# Side-chain swaps in an antibody Fv against Pseudomonas TonB

Target sequence: MLAHLQKYKKYPPGAQRSGKEGMNRLRFVVDGEGNVLSYELEGRSGNADLDRATLEMIRKAQPLPKPPADLLKNGSVELVAPFVYNIDKRRR

Starting Fv: VH: QVQLQESGPGLVAPSQSLSITCTVSGFSLTSYSVNWVRQPPGKGLEWLGMIYSSGSTNYNSALKSRLSISKDNSKSQVFLKMNSLHTDDTARYYCARETQSIMDYWGQGTTVTVSS VL: DIVLTQSPASLSASVGETVTITCRASGNVEYSLAWYQQKQGKSPQLLVYYVKRLADGVPSRFSGSGSGTQYSLKINSLQPDDFGSYYCQHSNGPRTFGGGTKLEIK

This is the structural model for those sequences.
């Protein structure tokens, strides 16, 4: 699940050039087919571009990997995950 | 048996603060989120805000400057505070349990009248 | 912020009729659309969630549908107990409610 989402995570170029860093927390609900039934930021990063990037990531990453059937509750599962935006200071 | 019960002051003067307590039973506040929703007389539902199972909060942006939601997990209580009351804040106030972004159980609501 | 516009605001119908209530969103709400029923003097109750899933105990004469920005609640063969108000709700972020539809007996 998280490895799949990382493929769609993009550091916004403007935020990256401006040195904006942060972490947000995404709450989302996934059905047995990998469809995202709902999503929202439970915790915002303090930067609107980073927050928009995480919301764009979850929209583009669909369908997600199918959750194991034993994790489903009434046909879906709710997940909360952090997404960290850091600038590697060893790279320019 | 999942239950939510709101308890509030009934009558409050304008410019004062409102405090309402939602007492829950049949579930843990560490596992479920709780929403606050109000309904002015003869009008529709307005979402006020929520507290997640984690303790994080989310508020209606139009009301955020006047609202505070908190909870006590061990007492099974969720608290709504609203400052700087206006007569337009007269409404029935509900708390509702949430799982997976769905409000599946609602309290009966408590009426708050804001009047001088 | 997504705005939900319900239509009609009120509706009169007879027992046995089929009615449709619509909810139009100002932007794409995808799957996160629910419907609540509120009978006079009572608390709202969950009716439909994730567009078309019926809540436990809801009769199959209720159905939800839609995609994108347009959603509908259909009630086949109205019963006396179905009269009241209906609200759509979106929950990707703020839990925004529509303005409601009052369904009255003709």
């Amino acid at each position: 699940m998280l490895a799949h989402l990382q493929k769609y995570k993009k550091y916004p170029p403007g935020a990256q050039r401006s040195g904006k860093e942060g972490m947000n927390r995404l709450r989302f609900v996934v059905d047995g087919e990998g469809n995202v039934l709902s999503y929202e930021l439970e915790g915002r990063s303090g930067n609107a571009d980073l927050d928009r990037a995480t919301l764009e990531m979850i929209r583009k990453a669909q369908p997600l990997p199918k959750p194991p059937a034993d994790l489903l509750k009434n046909g879906s599962v709710e997940l909360v995950a952090p997404f960290v935006y850091n600038i590697d200071k060893r790279r320019r | 048996q999942v239950q939510l019960q709101e308890s509030g002051p009934g009558l409050v003067a304008p410019s004062q603060s409102l405090s309402i307590t939602c007492t829950v039973s049949g579930f843990s506040l560490t596992s479920y989120s709780v929403n606050w929703v109000r309904q002015p007389p003869g009008k529709g539902l307005e979402w006020l805000g929520m507290i997640y199972s984690s303790g994080s909060t989310n508020y209606n942006s139009a009301l955020k400057s006047r609202l505070s939601i908190s909870k006590d997990n061990s007492k099974s209580q969720v608290f709504l505070k609203m400052n700087s009351l206006h007569t337009d804040d007269t409404a029935r106030y509900y708390c509702a349990r949430e799982t997976q972004s769905i409000m599946d159980y609602w309290g009966q609501g408590t009426t708050v009248t804001v009047s001088s | 912020d997504i705005v939900l516009t319900q239509s009609p605001a009120s509706l009169s119908a007879s027992v046995g009729e089929t009615v449709t209530i619509t909810c139009r969103a100002s932007g794409n709400v995808e799957y996160s659309l629910a419907w609540y029923q509120q009978k006079q003097g009572k608390s709202p109750q969950l009716l439909v969630y994730y567009v078309k899933r019926l809540a436990d105990g809801v009769p199959s004469r209720f159905s939800g549908s839609g995609s994108g920005t347009q959603y509908s609640l259909k009630i086949n063969s109205l019963q006396p107990d179905d009269f009241g108000s209906y609200y759509c709700q979106h929950s990707n972020g703020p839990r925004t409610f529509g303005g409601g539809t009052k369904l009255e007996i003709k």

The target comes from Pseudomonas TonB, a protein that helps power nutrient uptake across the outer membrane of Gram-negative bacteria. The site consists mostly of strands. Its central stretch, Asn35 to Glu42, presents hydrophobic Leu37, aromatic Tyr39 and the acidic pair Glu40 and Glu42. Arg25, Arg27 and Val29 lie on another strand, and a loop and strand from Lys73 to Glu78 also contribute.

Binder residues carry the prefix H: for the heavy chain or L: for the light chain, and unprefixed residues belong to the target. Numbering is sequential along each chain. All structures and binding effects described here come from computational prediction, with no laboratory measurement behind them.

## Round 1: L:Glu30→Gly

The predicted effect of L:Glu30→Gly on binding is positive relative to the starting design. In CDR-L1, the glutamate only grazes Tyr39 and Arg59, and glycine makes no lasting contact. Elsewhere, H:Ser56 gains a hydrogen bond to Arg25. Little is given up locally, but the contacts do not show how a light-chain swap produces a heavy-chain bond. This variant becomes the running best.

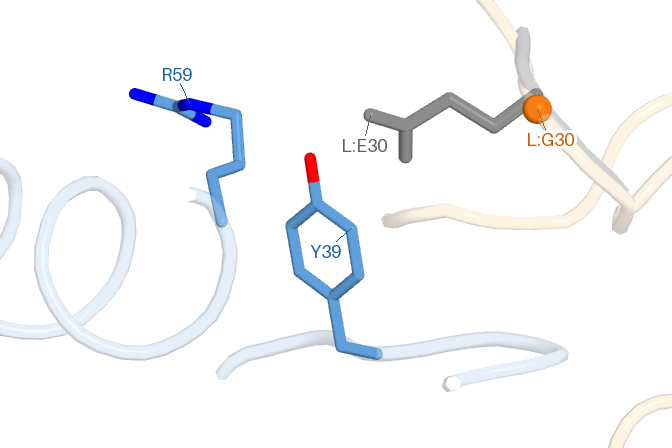
L:Glu30→Gly near Tyr39 and Arg59, with the old side chain in gray, the new residue in orange and target residues in blue. In every panel, a dashed line is a polar contact in that particular model; some don't hold up in repeat predictions, and the text doesn't count them.

## Round 2: L:Gly93→Trp/L:Arg95→Lys

Relative to the running best, L:Gly93→Trp/L:Arg95→Lys makes the modelled interaction weaker. In CDR-L3, the glycine brushes Tyr39 and Glu40, whereas tryptophan rests against Glu40. Lysine keeps the arginine's salt bridge to Glu40 and avoids its close approach to the like-charged Arg27.

H:Ser56 trades its bond to Arg25 for packing against Glu42, and H:Asn58 gains hydrogen bonds to Arg44 and the Leu41 backbone. A bulky ring may shield Glu40 from water, or lysine may pair with it less well, but the two cannot be separated here. Neither swap is kept.

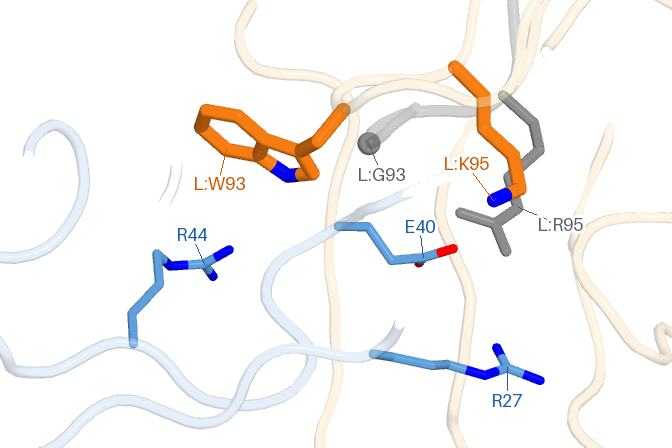
L:Gly93→Trp/L:Arg95→Lys with Arg27, Glu40 and Arg44.

## Round 3: L:Tyr31→Phe/L:Gly93→Glu

Modelling suggests that with L:Tyr31→Phe/L:Gly93→Glu the binder loses affinity. Phenylalanine in CDR-L1 lies against Asn35 and Leu37, as tyrosine does. The glutamate reaches beyond glycine's light contacts to form a salt bridge with Arg44 and a hydrogen bond to the Leu41 backbone. H:Ser101 gains a bond to Glu40, while H:Ser56 loses its bond to Arg25.

The new contacts look helpful and do not explain the decline. Possible costs include the missing tyrosine hydroxyl and an extra negative charge near Glu40. The running best stands.

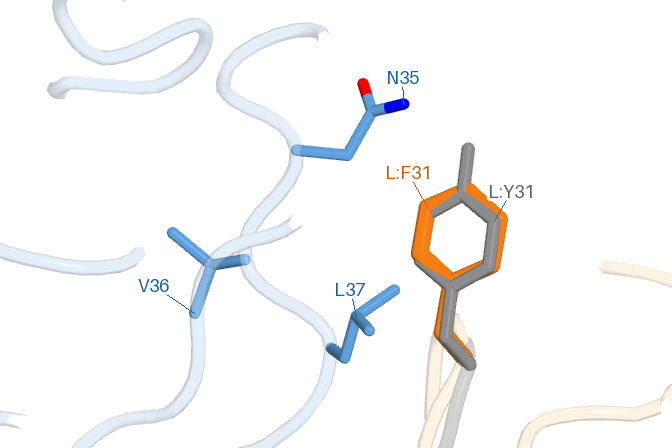
L:Tyr31→Phe beside Asn35, Val36 and Leu37.

## Round 4: H:Tyr52→Asn/L:Tyr31→Phe

When H:Tyr52→Asn/L:Tyr31→Phe is introduced, the predicted complex is much weaker. H:Tyr52 in CDR-H2 spans Arg27, Glu40 and Glu42 and hydrogen-bonds to Glu40, while the shorter asparagine only skims Arg27 and Glu42. L:Phe31 again preserves the packing against Asn35 and Leu37. L:Ser32 adds a bond to the Leu37 backbone, and H:Ser56 lets go of Arg25.

Losing the broad aromatic contact at H:52 is the likeliest cause, although that swap is not tested alone. Both swaps are dropped.

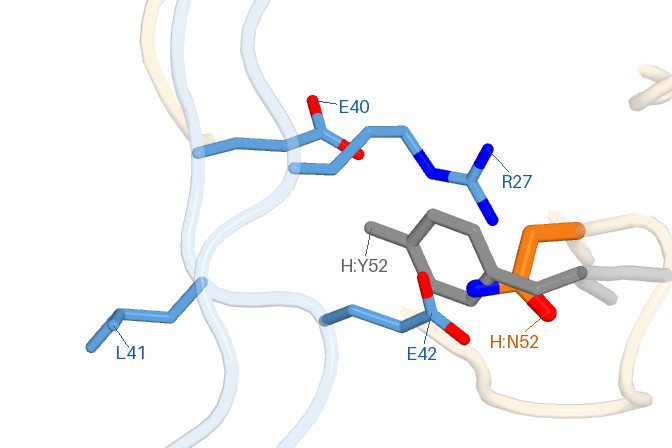
H:Tyr52→Asn with Arg27, Glu40, Leu41 and Glu42.

## Round 5: H:Ser33→Asn/H:Gln100→Lys

H:Ser33→Asn/H:Gln100→Lys improves predicted binding. Position H:33 in CDR-H1 has only a glancing contact with Arg27, before and after. In CDR-H3, the glutamine lies against Val29, hydrogen-bonds to Ser76 and uses its own backbone to bond to Glu78. Lysine keeps the Val29 and Ser76 contacts, now packs against Glu78, and adds hydrogen bonds to the backbones of Lys73 and Ser76.

Lysine plausibly suits this spot because its long hydrocarbon stem can cover valine while its amine donates to backbone carbonyls near an acidic residue. A contribution from H:Asn33 cannot be excluded. Both swaps enter the running best.

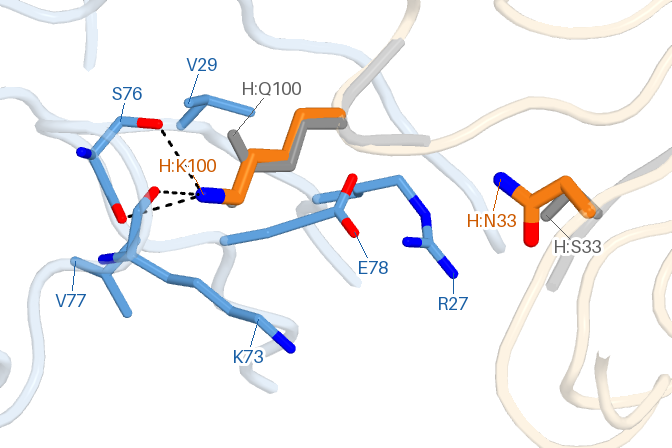
H:Ser33→Asn/H:Gln100→Lys with Arg27, Val29, Lys73, Ser76 and Glu78.

## Round 6: H:Glu98→Asp/L:Gly30→Glu

It would seem that H:Glu98→Asp/L:Gly30→Glu leaves computed affinity higher. H:Glu98 in CDR-H3 holds a negative charge close to Glu40, whereas the shorter aspartate has no persistent target contact. L:30 returns from a noncontacting glycine to its original glutamate, which now hydrogen-bonds to Tyr39. H:Ser101 also gains a bond to Glu40.

Drawing a carboxylate back from Glu40 probably eases repulsion. Since removing L:Glu30 was favorable in round 1, it may either help in this new setting or be a cost that the other swap outweighs. Both are carried forward.

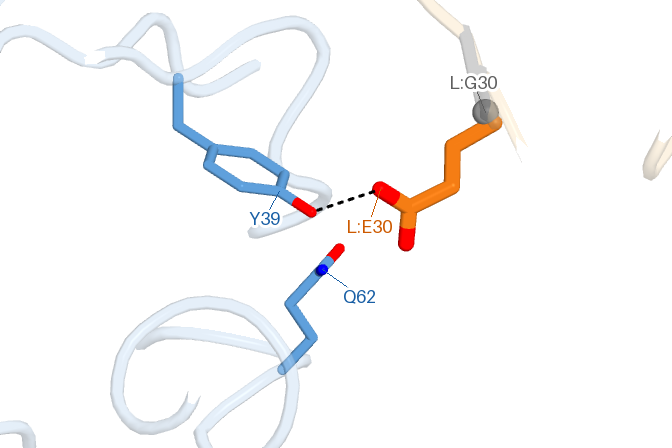
L:Gly30→Glu near Tyr39 and Gln62.

## Round 7: H:Ser56→Asn/H:Lys100→Asp

The effect of H:Ser56→Asn/H:Lys100→Asp on predicted binding is strongly negative. In the running best, H:Ser56 bonds to Arg25 and H:Lys100 engages Val29, Lys73, Ser76 and Glu78. The variant cannot be placed reliably on the target, so its contacts are unknown.

Aspartate lacks lysine's reach, cannot donate to backbone carbonyls and would bring negative charge toward Glu78. That makes it a reasonable suspect, though H:Asn56 may share the blame. Neither swap is kept.

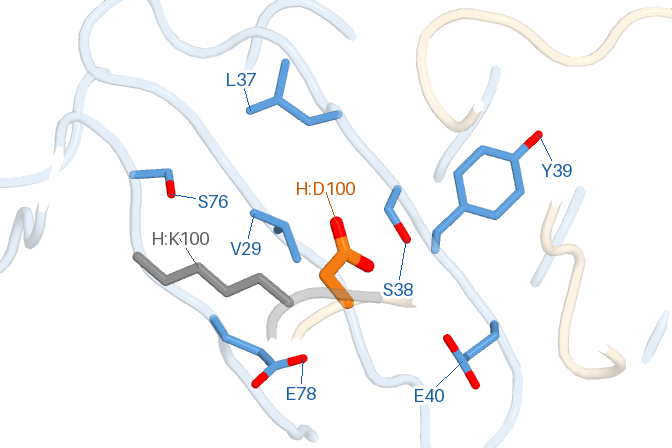
H:Lys100→Asp, with the variant overlaid on the earlier design's pose, among target residues including Val29, Ser76 and Glu78.

## Round 8: L:Tyr50→Met/L:Gly93→Tyr

Compared with the running best, L:Tyr50→Met/L:Gly93→Tyr makes the computed interaction weaker. Methionine in CDR-L2 still meets Leu37. Where glycine hardly reaches Glu40, L:Tyr93 packs against Glu40 and Arg44 and bonds to Glu40 through its backbone. H:Ser56 gains packing against Glu42, and H:Asn58 bonds to Arg44 and the Leu41 backbone.

In exchange, H:Ser101 loses its bond to Glu40, L:Tyr31 leaves Asn35, and the backbone-to-backbone bond between L:Ser32 and Leu37 disappears. Gains toward Arg44 appear not to repay losses along the central stretch. The variant is set aside.

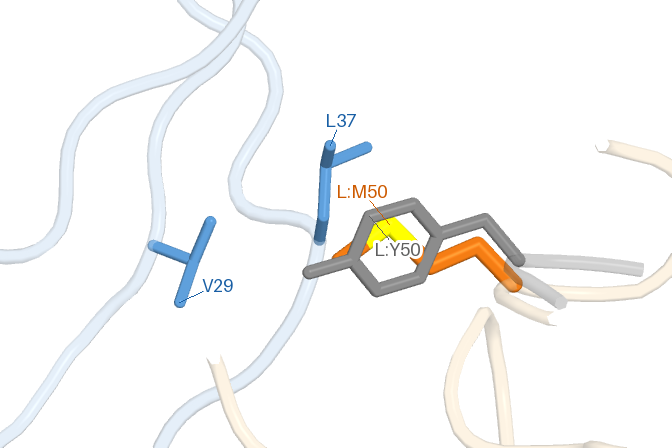
L:Tyr50→Met beside Val29 and Leu37.

## Round 9: H:Ser54→Asn/L:Arg53→Lys

Modelling suggests that H:Ser54→Asn/L:Arg53→Lys costs the binder a great deal of affinity. Asparagine in CDR-H2 retains serine's hydrogen bond to Glu42, while lysine in CDR-L2 gives up arginine's faint contacts with Asp31 and Asn74.

Although these local changes are small, the binder shifts on the target. L:Glu30 loses its bond to Tyr39, L:Tyr31 its packing against Asn35, and L:Ser32 its backbone pairing with Leu37. The loosening of CDR-L1 may account for the drop, but which swap triggers it is unclear. Neither is retained.

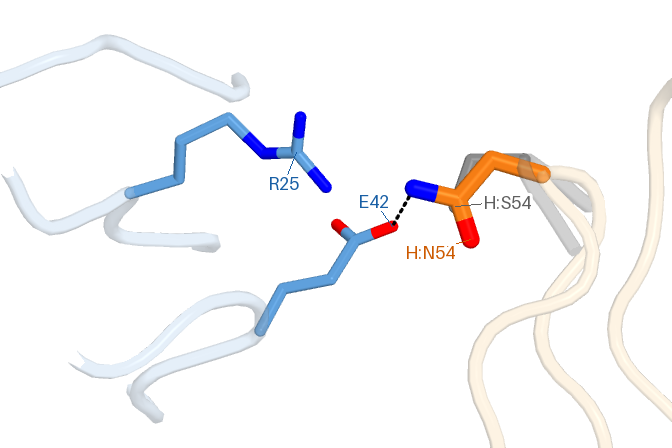
H:Ser54→Asn with Arg25 and Glu42.

## Round 10: L:Tyr31→Glu/L:Asn92→Ser

With L:Tyr31→Glu/L:Asn92→Ser in place, the modelled complex is weaker. Glutamate keeps tyrosine's contact with Leu37 but loses the one with Asn35. At L:92 in CDR-L3, asparagine and serine alike only brush Tyr39 and Glu40. A flexible, charged side chain is probably a poorer cover for leucine than an aromatic ring, though the serine may also matter. The running best is unchanged.

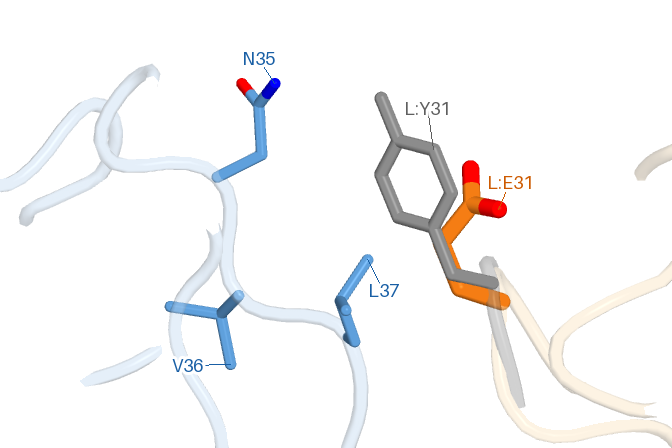
L:Tyr31→Glu beside Asn35, Val36 and Leu37.

## Round 11: L:Ser91→Tyr

L:Ser91→Tyr greatly weakens predicted binding. The small CDR-L3 serine lightly touches Ser38 and Tyr39, whereas tyrosine presses against Ser38. L:Ser32, L:Arg53 and L:Asn92 gain hydrogen bonds to the backbones of Leu37, Asn74 and Tyr39, respectively.

However, L:Ser32 loses its own backbone pairing with Leu37, and the bonds from H:Ser101 to Glu40 and L:Glu30 to Tyr39 also go. The ring seems too large to fit without rearranging the middle of the interface. Serine stays.

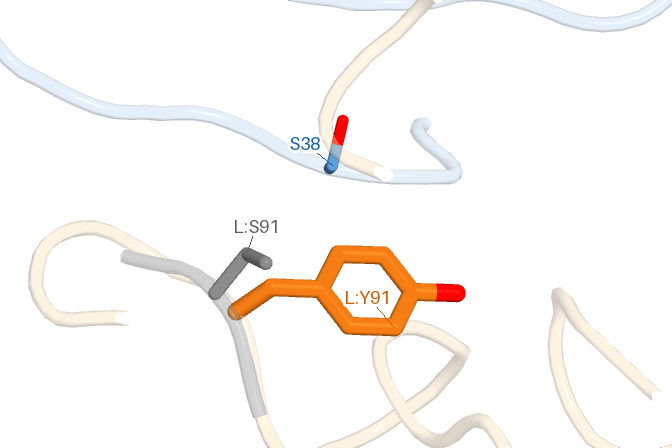
L:Ser91→Tyr next to Ser38.

## Round 12: L:Tyr50→Ile

L:Tyr50→Ile appears to leave the expected affinity lower. Both side chains sit against Leu37, and the visible loss lies elsewhere, in the bond from L:Glu30 to Tyr39. Hydrophobic character alone seems insufficient at L:50, where a flat ring may fit the surface better. That reading also agrees with the methionine variant of round 8. Tyrosine is retained.

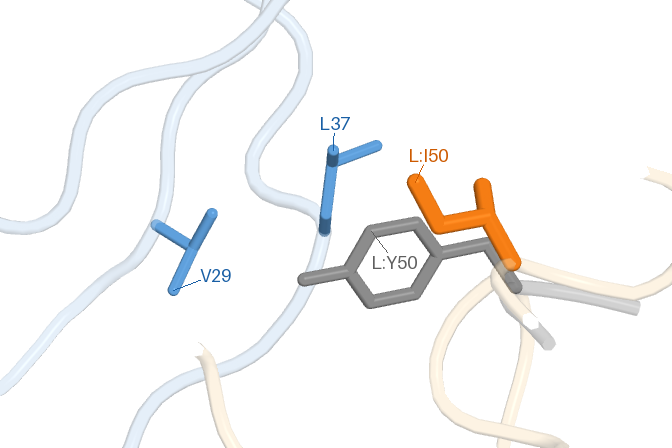
L:Tyr50→Ile beside Val29 and Leu37.

## Round 13: L:Arg95→Tyr

The computed effect of L:Arg95→Tyr on binding is strongly negative. Arginine forms a salt bridge with Glu40, but tyrosine finds no stable partner on the target, and the binder adopts a different pose. As the only swap in this round, it shows that the prediction depends on L:Arg95, probably because the charge pair helps set the binder's orientation. The swap is discarded.

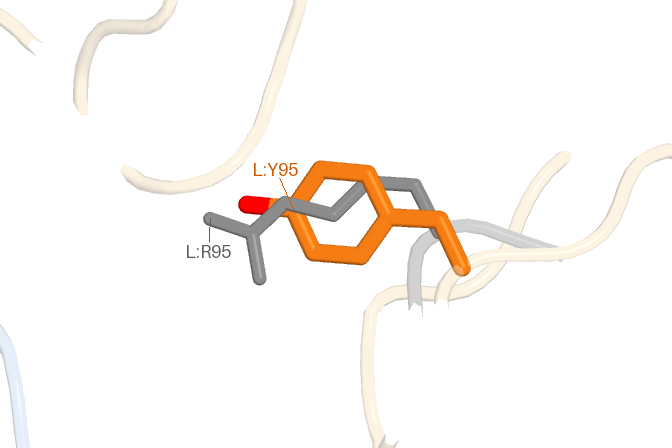
L:Arg95→Tyr, with the old binder overlaid on the new pose and no target residue near enough to draw.

## Round 14: L:Tyr31→Arg/L:Tyr50→Gln

Relative to the running best, L:Tyr31→Arg/L:Tyr50→Gln makes the predicted interaction weaker. Arginine still lies against Asn35 and Leu37, and glutamine against Leu37, but L:Glu30 loses its bond to Tyr39. Touching the same residues need not mean fitting them equally well: flexible polar chains probably enclose Leu37 less effectively than rigid rings. Both tyrosines stay.

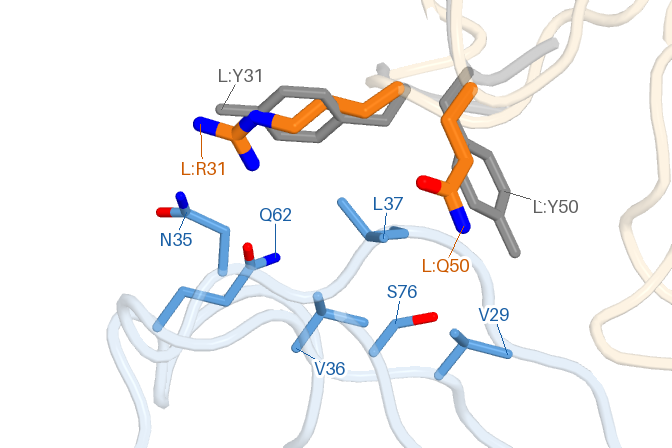
L:Tyr31→Arg/L:Tyr50→Gln among target residues including Val29, Asn35 and Leu37.

## Round 15: L:Arg53→Ile/L:Arg95→Lys

Modelling indicates a large loss of affinity upon L:Arg53→Ile/L:Arg95→Lys. Isoleucine drops the marginal contacts with Asp31 and Asn74, and lysine preserves the salt bridge to Glu40. H:Ser56 gains packing against Glu42, while L:Asn92 settles against Tyr39 and bonds to its backbone.

These contacts do not explain so large a drop. Rounds 2 and 9 also replace one or the other arginine and fare worse, but always alongside another swap. Neither change is carried forward.

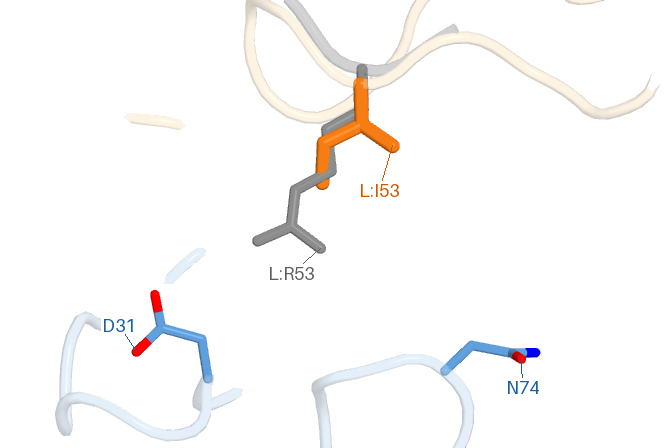
L:Arg53→Ile near Asp31 and Asn74.

## Round 16: H:Ser101→Arg/L:Arg95→Gln

When H:Ser101→Arg/L:Arg95→Gln is introduced, the complex is predicted to be far weaker. Glutamine makes no lasting target contact, and the salt bridge to Glu40 passes to the new arginine in CDR-H3. That arginine packs against Ser38 and Glu40, replacing serine's hydrogen bonds to them. New bonds also join H:Asn58 to the Leu41 backbone, L:Glu30 to Gln62 and L:Asn92 to the Tyr39 backbone.

A salt bridge from another position apparently cannot replace the combination of L:Arg95 and H:Ser101. The running best stands.

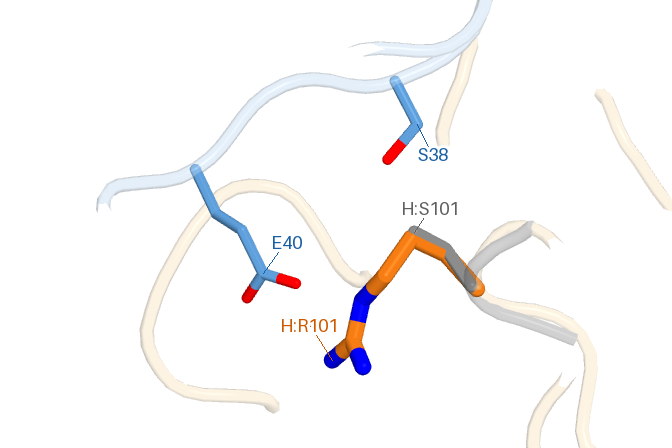
H:Ser101→Arg with Ser38 and Glu40.

## Round 17: L:Arg95→Leu

L:Arg95→Leu sharply weakens modelled binding. Leucine has no charge with which to continue the salt bridge to Glu40, and the prediction yields no trustworthy placement from which to read new contacts. As with tyrosine and glutamine here, the result is consistent with Glu40 needing a positive partner at L:95. Arginine is kept.

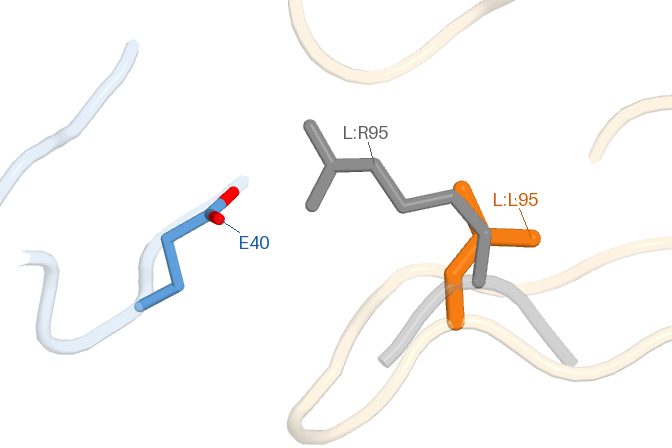
L:Arg95→Leu near Glu40, with the variant overlaid on the earlier design's pose.

## The resulting design

The overall best is the design from round 6, which is predicted to bind far better than the start and has a confidently modelled interface. It carries H:Ser33→Asn/H:Glu98→Asp/H:Gln100→Lys. The light chain ends as it began, because the swap at L:30 is reversed.

Final Fv: VH: QVQLQESGPGLVAPSQSLSITCTVSGFSLTSYNVNWVRQPPGKGLEWLGMIYSSGSTNYNSALKSRLSISKDNSKSQVFLKMNSLHTDDTARYYCARDTKSIMDYWGQGTTVTVSS VL: DIVLTQSPASLSASVGETVTITCRASGNVEYSLAWYQQKQGKSPQLLVYYVKRLADGVPSRFSGSGSGTQYSLKINSLQPDDFGSYYCQHSNGPRTFGGGTKLEIK

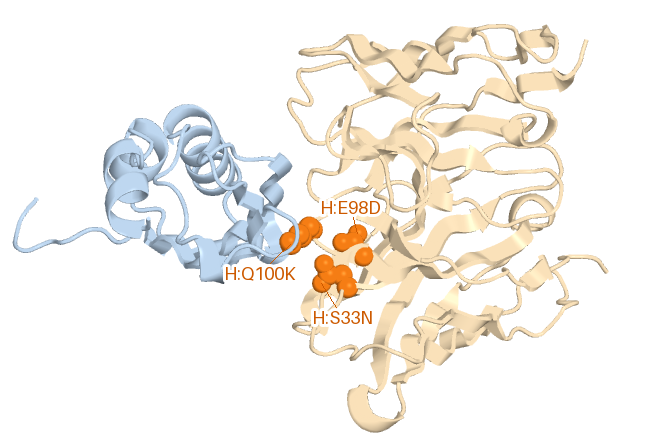
The whole final complex, with the target in pale blue, the binder in pale orange and side chains that differ from the start as orange spheres.

## What this target wants from a binder

The predictions favor an interface organized around Glu40, with arginine at L:95 for the salt bridge, serine at H:101 for hydrogen bonding and tyrosine at H:52 reaching across Arg27, Glu40 and Glu42. The evidence is most direct for L:Arg95. The favored design also has the shorter aspartate at H:98, which keeps like charge away from Glu40, and small hydroxyl side chains at H:54 and H:56 for Glu42 and Arg25.

Around Leu37, the predictions favor tyrosines at L:31 and L:50 and an intact backbone pairing from L:Ser32. Toward Val29, Lys73, Ser76 and Glu78, they favor a long, positive hydrogen-bond donor such as lysine at H:100, here accompanied by H:Asn33. The preference at L:30 remains unsettled.

They argue most directly against uncharged residues at L:95, a bulky ring at L:91 and isoleucine at L:50. Paired swaps also cast doubt on an acid at H:100, larger residues in place of L:Gly93 and replacements for L:Arg53. Several variants add contacts yet lose predicted affinity, so the predictions favor preserving the fit from Leu37 to Glu40 over collecting new bonds at the edges.